The surface this binder covers is a set of β-strands and adjoining loops on a nuclear transport factor 2 family protein from Actinomycetes. The binder is a helical miniprotein of 66 residues. Every structure and binding effect described here is computed, not measured.

Target sequence: MTEDAARGNAPGAPRDATLAALAVVRGYHQAWTTGDVEGAMRYVADDIFCRAPEADFRGKEDYRDYIASFAPELTGIGWIAEMVEVLDEEPAEGVRIALFYYPQTAVTSTTPAAELFTVRDGRIAESVLAFDRIAYVPAGPGPASGPEPASPGTGGPSRGCRRP

Starting binder: SKKKISEEEYIENVKSIMPKWMLEDLTEEDLKVVEEIYEEFSDKMSPVELIFNTVPIITQRIYARR

Structure prediction before any mutation:
């Protein structure tokens, strides 16, 4: 019962680090998607940087508030894929893990969300979120209206999101 | 040094992250889109970045046909 051998990769540090990072990401994701946002923050670095479709968020408090805005709308997660391995040949960059899943909400159950995490020192240090915000809005007319064509719509210019 | 994912591995990873209902509806045209995306981007990013950045495109294209 060696911890290195128990993780199924004895020869290289990158596989041990990948398995540890995957455990962090799994714990984080399971906690917040089941309503335990505070528990999820145990896995998050104080100085996390998150790039999301509408804005960048810096620091654990802003990140917590952003994640907490999704948690009440979730009724479940329909699918989780986490099969992508990140080789960390540069320890200062950390280990990268991608998650792909289908949030279950009153508006949609078929719109994918994806997160690309960087795990350093046992905590999530960076998060890139990708999802189609319009697909999660209960805005009546449906997909034919699409994103605002006259506005850049994504990547908010400063702190706090503005409507495009 | 650099890790490259083969086209076969890429397709398997894309399929592994698709829900069953999407897998059941895949067509040859859908798979051709997947192959074209691999061909265009596989040299430009790591395997994780490739899959992460292309999944929304693939799933949106497949879902929009429904």
């Amino acid at each position: 019962m060696t911890e290195d051998a128990a993780r199924g990769n004895a020869p290289g540090a990158p596989r041990d680090a990948t398995l540890a990072a995957l455990a962090v990401v799994r714990g984080y994701h399971q906690a917040w998607t089941t309503g335990d946002v505070e528990g999820a923050m145990r896995y998050v670095a104080d100085d996390i940087f998150c790039r999301a479709p509408e804005a960048d968020f810096r620091g654990k408090e802003d990140y917590r508030d952003y994640i907490a805005s999704f948690a009440p709308e979730l009724t479940g997660i329909g699918w989780i894929a986490e099969m992508v391995e990140v080789l960390d040949e540069e320890p200062a960059e950390g280990v990268r893990i991608a998650l792909f899943y289908y949030p279950q909400t009153a508006v949609t159950s078929t719109t994918p969300a994806a997160e690309l995490f960087t795990v350093r020192d046992g905590r999530i240090a960076e998060s890139v979120l990708a999802f189609d915000r319009i697909a999660y809005v209960p805005a009546g007319p449906g997909p034919a209206s699409g994103p605002e064509p006259a506005s850049p719509g994504t990547g908010g210019p400063s702190r706090g999101c503005r409507r495009p | 040094s650099k890790k490259k994912i083969s086209e076969e591995e890429y397709i398997e990873n894309v399929k592994s992250i698709m829900p069953k209902w999407m897998l059941e509806d895949l067509t040859e045209e859908d798979l051709k889109v997947v192959e074209e995306i691999y061909e265009e981007f596989s040299d430009k990013m790591s395997p994780v970045e490739l899959i992460f950045n292309t999944v929304p495109i693939i799933t949106q294209r497949i879902y929009a046909r429904r």

Each round makes one or more replacements in the incumbent, the best design so far, and is judged against it. Residues belong to the binder unless marked as the target's.

Round 1. Is the Met18Phe variant predicted to bind better than the incumbent, worse, or the same?

Result: About the same, so the incumbent stays. Met18, in a loop, only grazes target Trp79, and Phe18 finds no steady partner. The pose shifts, but the ring seems to add nothing.

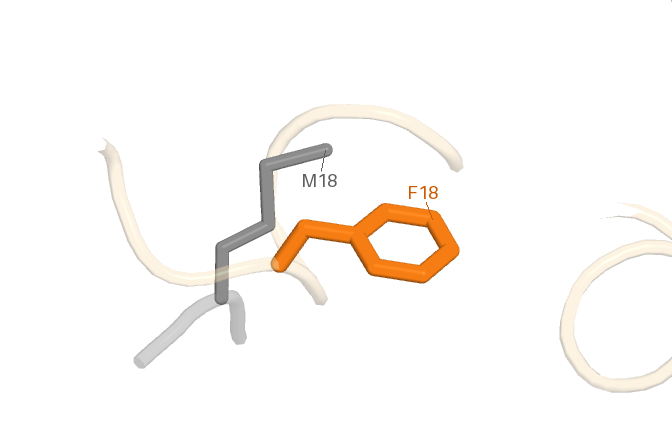
Met18Phe, with no target residue near enough to draw; close-ups show old side chains in gray, new ones in orange and target residues in blue. In every panel, a dashed line is a polar contact in that particular model; a bond that most other predictions lack is treated as absent in the text.

Round 2. Would dropping the variant with Ile17Asp, Met18Asp and Trp21Tyr mean missing a better predicted binder?

Result: No, predicted binding declines, and no reliable pose emerges. Ile17, in helix 1, rests on target Ala81 and Phe100 and makes a backbone hydrogen bond to target Trp79. Trp21, in helix 2, lies against target Thr110. Putting charge beside a nonpolar patch is a plausible cause, though the three replacements cannot be separated.

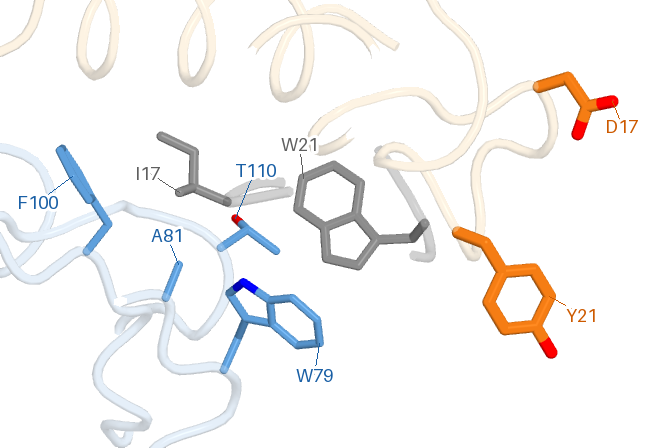
Ile17Asp and Trp21Tyr laid onto the earlier pose, with target Trp79, Ala81, Phe100 and Thr110.

Round 3. Do Pro19Leu, Phe52Trp and Val55Ile together weaken or strengthen the modelled grip?

Result: They weaken it, leaving the binder's placement uncertain. Pro19, in a loop, touches target Tyr102. In helix 4, Val55 meets target Phe100, while Phe52 nestles among target Phe100, Ala114, Glu115, Leu116, Val128 and Ala130. Enlarging all three side chains may crowd the interface, and losing proline may loosen the loop.

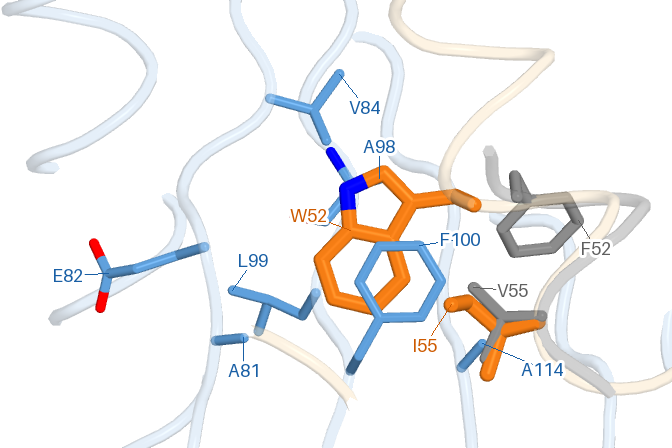
Phe52Trp and Val55Ile laid onto the earlier pose, with target residues including Ala98, Phe100 and Ala114.

Round 4. What do Ser16His, Glu49Asn and Phe52Trp do to predicted affinity?

Result: They reduce it, and the variant has no dependable pose. Ser16, in helix 1, merely brushes target Trp79 and Ala81. Glu49, in helix 4, forms a salt bridge with target Arg96 that neutral asparagine cannot make. That loss could matter, but Phe52Trp, shared with round 3, is also a suspect.

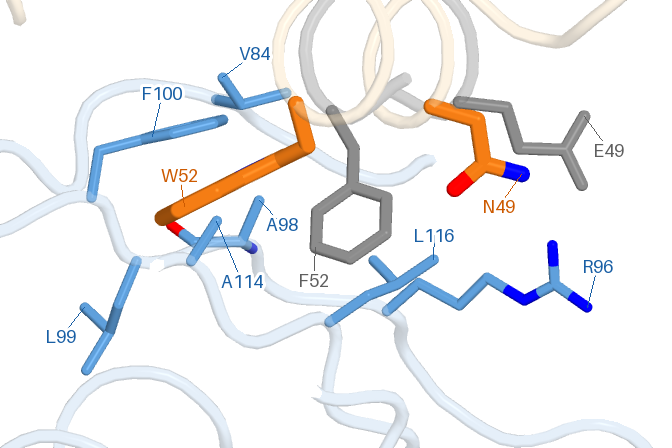
Phe52Trp and Glu49Asn laid onto the earlier pose, with target residues including Arg96, Phe100 and Leu116.

Round 5. With Phe52Trp alone, is predicted binding better, worse, or the same?

Result: Worse, again without a trustworthy pose. The site around target Phe100, Ala114 and Leu116 accommodates a phenyl ring but apparently not the larger indole. This replacement could by itself account for rounds 3 and 4, so those say little about its companions.

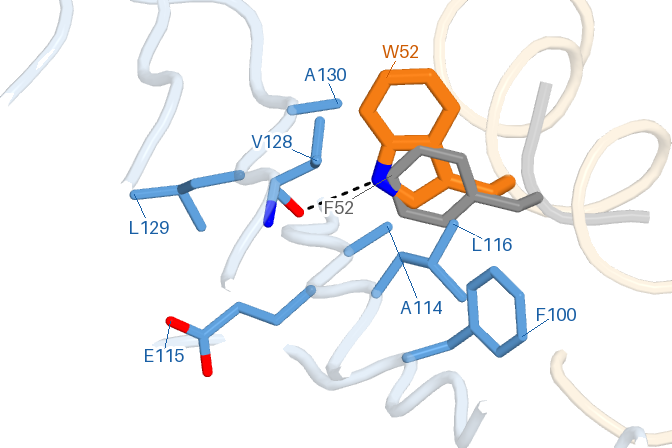
Phe52Trp, with target residues including Phe100, Ala114, Leu116 and Val128.

Round 6. Would leaving out Thr59Trp mean missing a better predicted binder?

Result: Yes, it is predicted to bind far better and becomes the incumbent. Thr59, in helix 4, hardly reaches target Tyr102 and Pro112, whereas Trp59 spreads over target Phe100, Pro112, Ala113 and Ala114. The small alanines probably leave room for a broad ring to bury nonpolar surface. The pose also shifts, and Val48 now contacts target Met83 and makes a backbone hydrogen bond to target Glu85.

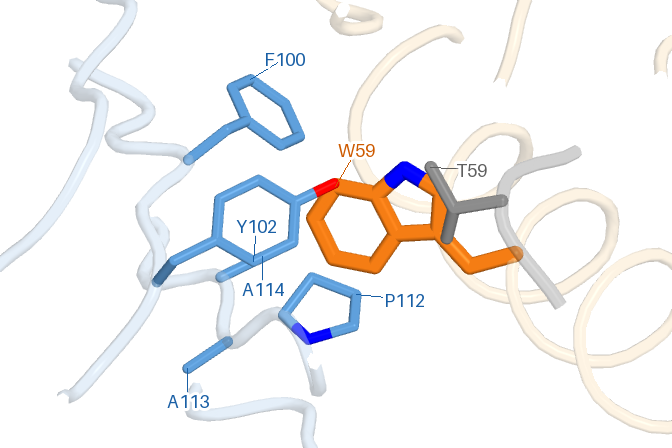
Thr59Trp, with target Phe100, Tyr102, Pro112, Ala113 and Ala114.

Round 7. Does Tyr63Leu weaken or strengthen the computed grip?

Result: It strengthens it and is carried forward. Tyr63, in helix 4, hydrogen-bonds to the backbone of target Thr110 and leans on target Pro112; Leu63 sits against target Asp132 instead. Trp21 now bonds to that Thr110 backbone, and Pro19 reaches target Pro112. The smaller side chain seems to let other binder residues take over tyrosine's partners.

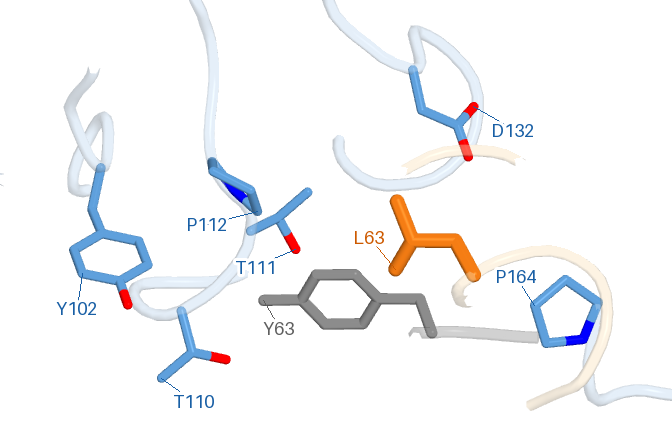
Tyr63Leu, with target residues including Thr110, Thr111, Pro112 and Asp132.

Round 8. How does predicted affinity respond to Ser1Pro, Ile17Ser and Pro19Ser?

Result: It falls sharply, and no convincing pose remains. In the incumbent, the terminal Ser1 hydrogen-bonds to target Glu89, Ile17 covers target Phe100, and Pro19 lies against target Tyr102 and Pro112. Proline has no hydroxyl, and small polar serines are poor cover for those rings, so any of the three could contribute.

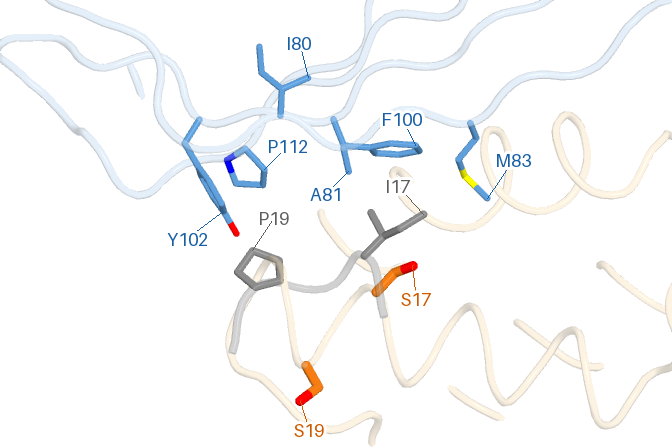
Ile17Ser and Pro19Ser, with target residues including Phe100, Tyr102 and Pro112.

Round 9. Is the variant with Val48Ala, Pro56Thr and Arg65Leu predicted to bind better, worse, or the same?

Result: Far worse. All three lie in helix 4. Ala48 keeps the backbone bond to target Glu85 but loses valine's contact with target Met83. Thr56 touches target Ala130 as proline does, and position 65 has no steady partner either way. The pose shifts, undoing the contacts Pro19, Trp21 and Leu63 gain in round 7. Thinner packing at 48 or added polarity at 56 may be responsible.

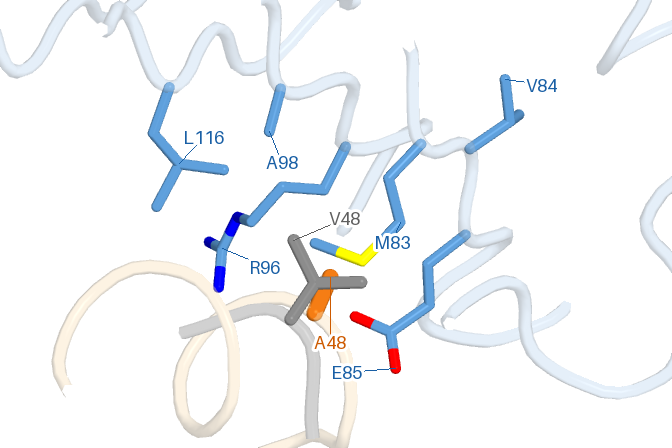
Val48Ala, with target residues including Met83, Val84, Glu85 and Arg96.

Round 10. Would passing over the variant with Lys15Tyr, Pro47Lys and Pro56Val mean missing a better predicted binder?

Result: Yes, predicted binding improves, and all three enter the incumbent. Position 15, in helix 1, stays clear of the target. Pro47, early in helix 4, scarcely meets target Glu85, while Lys47 makes a backbone hydrogen bond to it, perhaps using the amide hydrogen that proline lacks. Val56 keeps the contact with target Ala130 and may allow a more regular helix. Val48 also gains target Val84 and Arg96, and Glu49 gains target Leu116. No one replacement can take the credit.

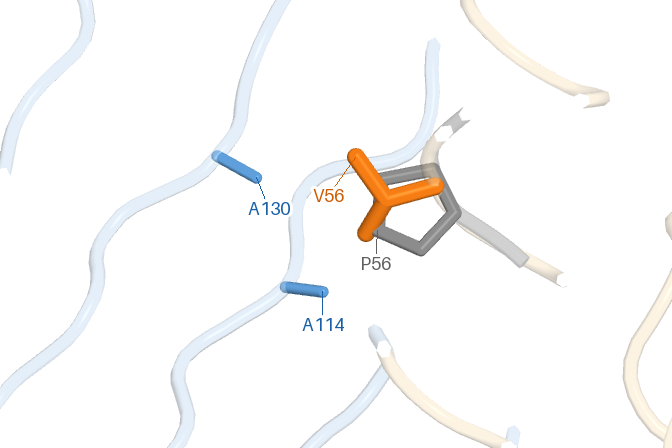
Pro56Val, with the old binder laid onto the new pose, beside target Ala114 and Ala130.

Round 11. Do Asn13Val, Ile37Met and Val55Lys loosen or tighten the modelled grip?

Result: They loosen it greatly. Val13, in helix 1, settles on target Met83, which asparagine only skims, and position 37, in helix 3, has no steady partner. Lys55 still meets target Phe100, but brings a charge to a nonpolar spot, the likeliest cause although it is not tested alone. The pose shifts, and Leu63 loses a contact with target Thr111.

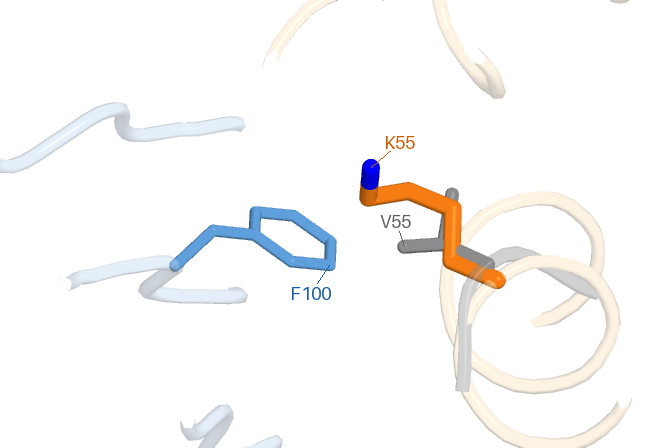
Val55Lys, with target Phe100.

Round 12. What do Lys2Arg, Glu40Ala and Phe52Tyr do to computed affinity?

Result: They lower it steeply. Arg2, near the chain's start, only brushes target Asp88 and Glu89, and position 40, in helix 3, stays out of contact. Tyr52 keeps most of phenylalanine's neighbors and hydrogen-bonds to the backbone of target Ala114 and Val128. Ile17 gains target Ala81 and Met83, Trp21 trades its bond to target Thr110 for one to target Tyr102, and Leu63 leaves target Thr111. The new bonds may not repay burying a hydroxyl, though the other replacements could share the blame.

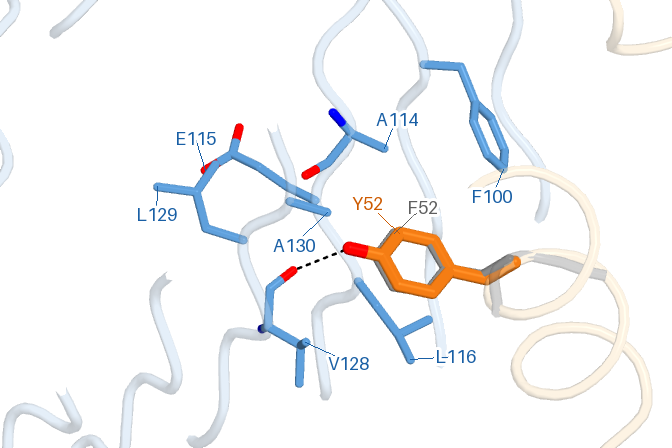
Phe52Tyr, with target residues including Phe100, Ala114, Leu116 and Val128.

Round 13. Does Phe41Leu make predicted binding better, worse, or the same?

Result: About the same, and the incumbent stands. Neither side chain at this helix 3 position holds a steady contact with the target, which probably explains the tolerance.

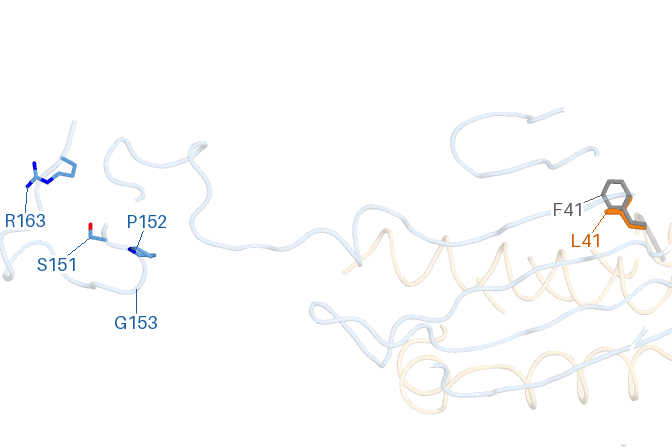
Phe41Leu, with target Ser151, Pro152, Gly153 and Arg163.

Round 14. Would discarding Phe52Leu mean losing a better predicted binder?

Result: No, predicted binding drops a long way, and the binder cannot be placed with confidence. Leucine is nonpolar, but it lacks the flat ring that Phe52 sets among target Phe100, Ala114, Glu115, Leu116 and Val128. With tryptophan also faring poorly, this site appears to select for shape as well as hydrophobicity.

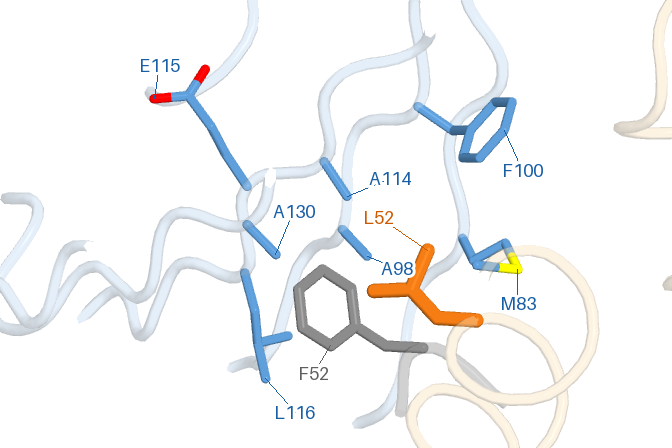
Phe52Leu, with target residues including Phe100, Ala114 and Leu116.

Round 15. Does Glu49Tyr weaken or strengthen the predicted grip?

Result: It weakens it greatly. Glu49 lies against target Arg96 and Leu116 and pairs its charge with the arginine; Tyr49 keeps only the leucine. The pose shifts, and Trp21 loses its bond to target Thr110. The salt bridge probably helps hold helix 4 in place, though tyrosine's bulk may also interfere.

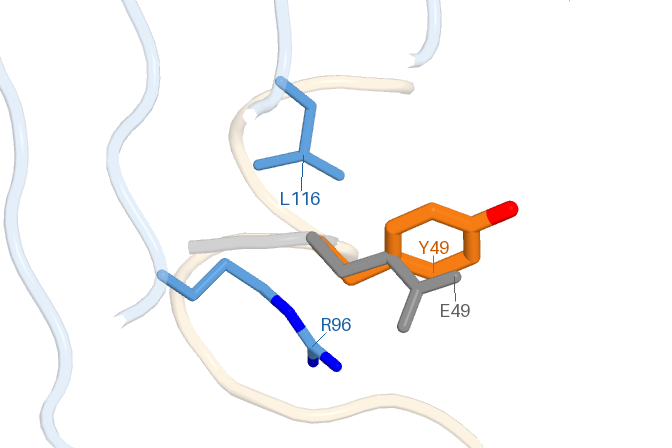
Glu49Tyr, with target Arg96 and Leu116.

Round 16. What do Ile17Met, Ser46Asp and Val56Thr do to predicted affinity?

Result: They reduce it severely. Met17 keeps target Phe100 and adds target Met83, and Thr56 still touches target Ala130. In the loop before helix 4, Ser46 hydrogen-bonds to target Glu85, whereas Asp46 contacts target Leu87 and forms a salt bridge with target Arg96. The pose shifts, breaking the backbone bonds from Lys47 and Val48 to target Glu85 and the bond from Trp21 to target Thr110. Repulsion between aspartate and that glutamate is one possible cause; threonine at 56, also present in round 9, is another.

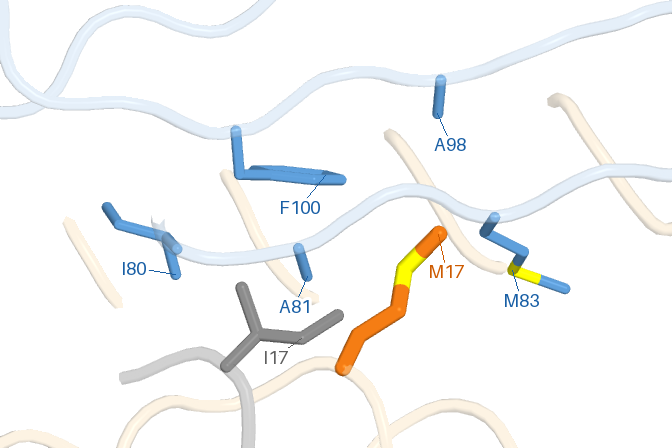
Ile17Met, with target residues including Ala81, Met83 and Phe100.

The best design overall is the incumbent from round 10, which carries Lys15Tyr, Pro47Lys, Pro56Val, Thr59Trp and Tyr63Leu. It is predicted to bind far better than the starting design, with a confidently modelled interface.

Final binder: SKKKISEEEYIENVYSIMPKWMLEDLTEEDLKVVEEIYEEFSDKMSKVELIFNTVVIIWQRILARR

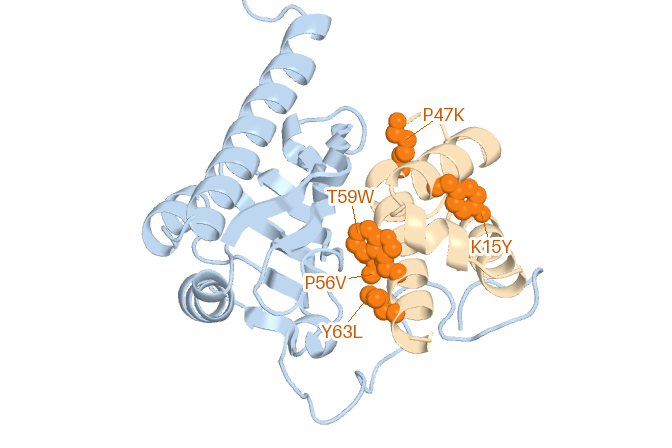
The whole final complex, with the target in pale blue, the binder in pale orange and side chains that differ from the start as orange spheres.

For this target, the predictions favor a binder whose helix 4 lays closely fitted nonpolar side chains across the strands. Single replacements support phenylalanine at 52 beside target Phe100 and Leu116, tryptophan at 59 over target Pro112 to Ala114, glutamate at 49 facing target Arg96, and leucine over tyrosine at 63.

Less directly, the predictions favor nonpolar Ile17 and Val55 on target Phe100, Pro19 on target Tyr102 and Pro112, Val48 on target Met83, and Val56 on target Ala130. They also favor keeping the hydrogen bonds from Ser46 and the backbone of 47 and 48 to target Glu85, and from Trp21 to the backbone of target Thr110. Positions 18 and 41 tolerate the nonpolar swaps tried.

The predictions argue against resizing the ring at 52 or giving up the acid at 49. On the weaker evidence of combined replacements, they also discourage polar or charged side chains at 17, 19, 55 and 56, a hydroxyl at 52, alanine at 48, and an acid at 46.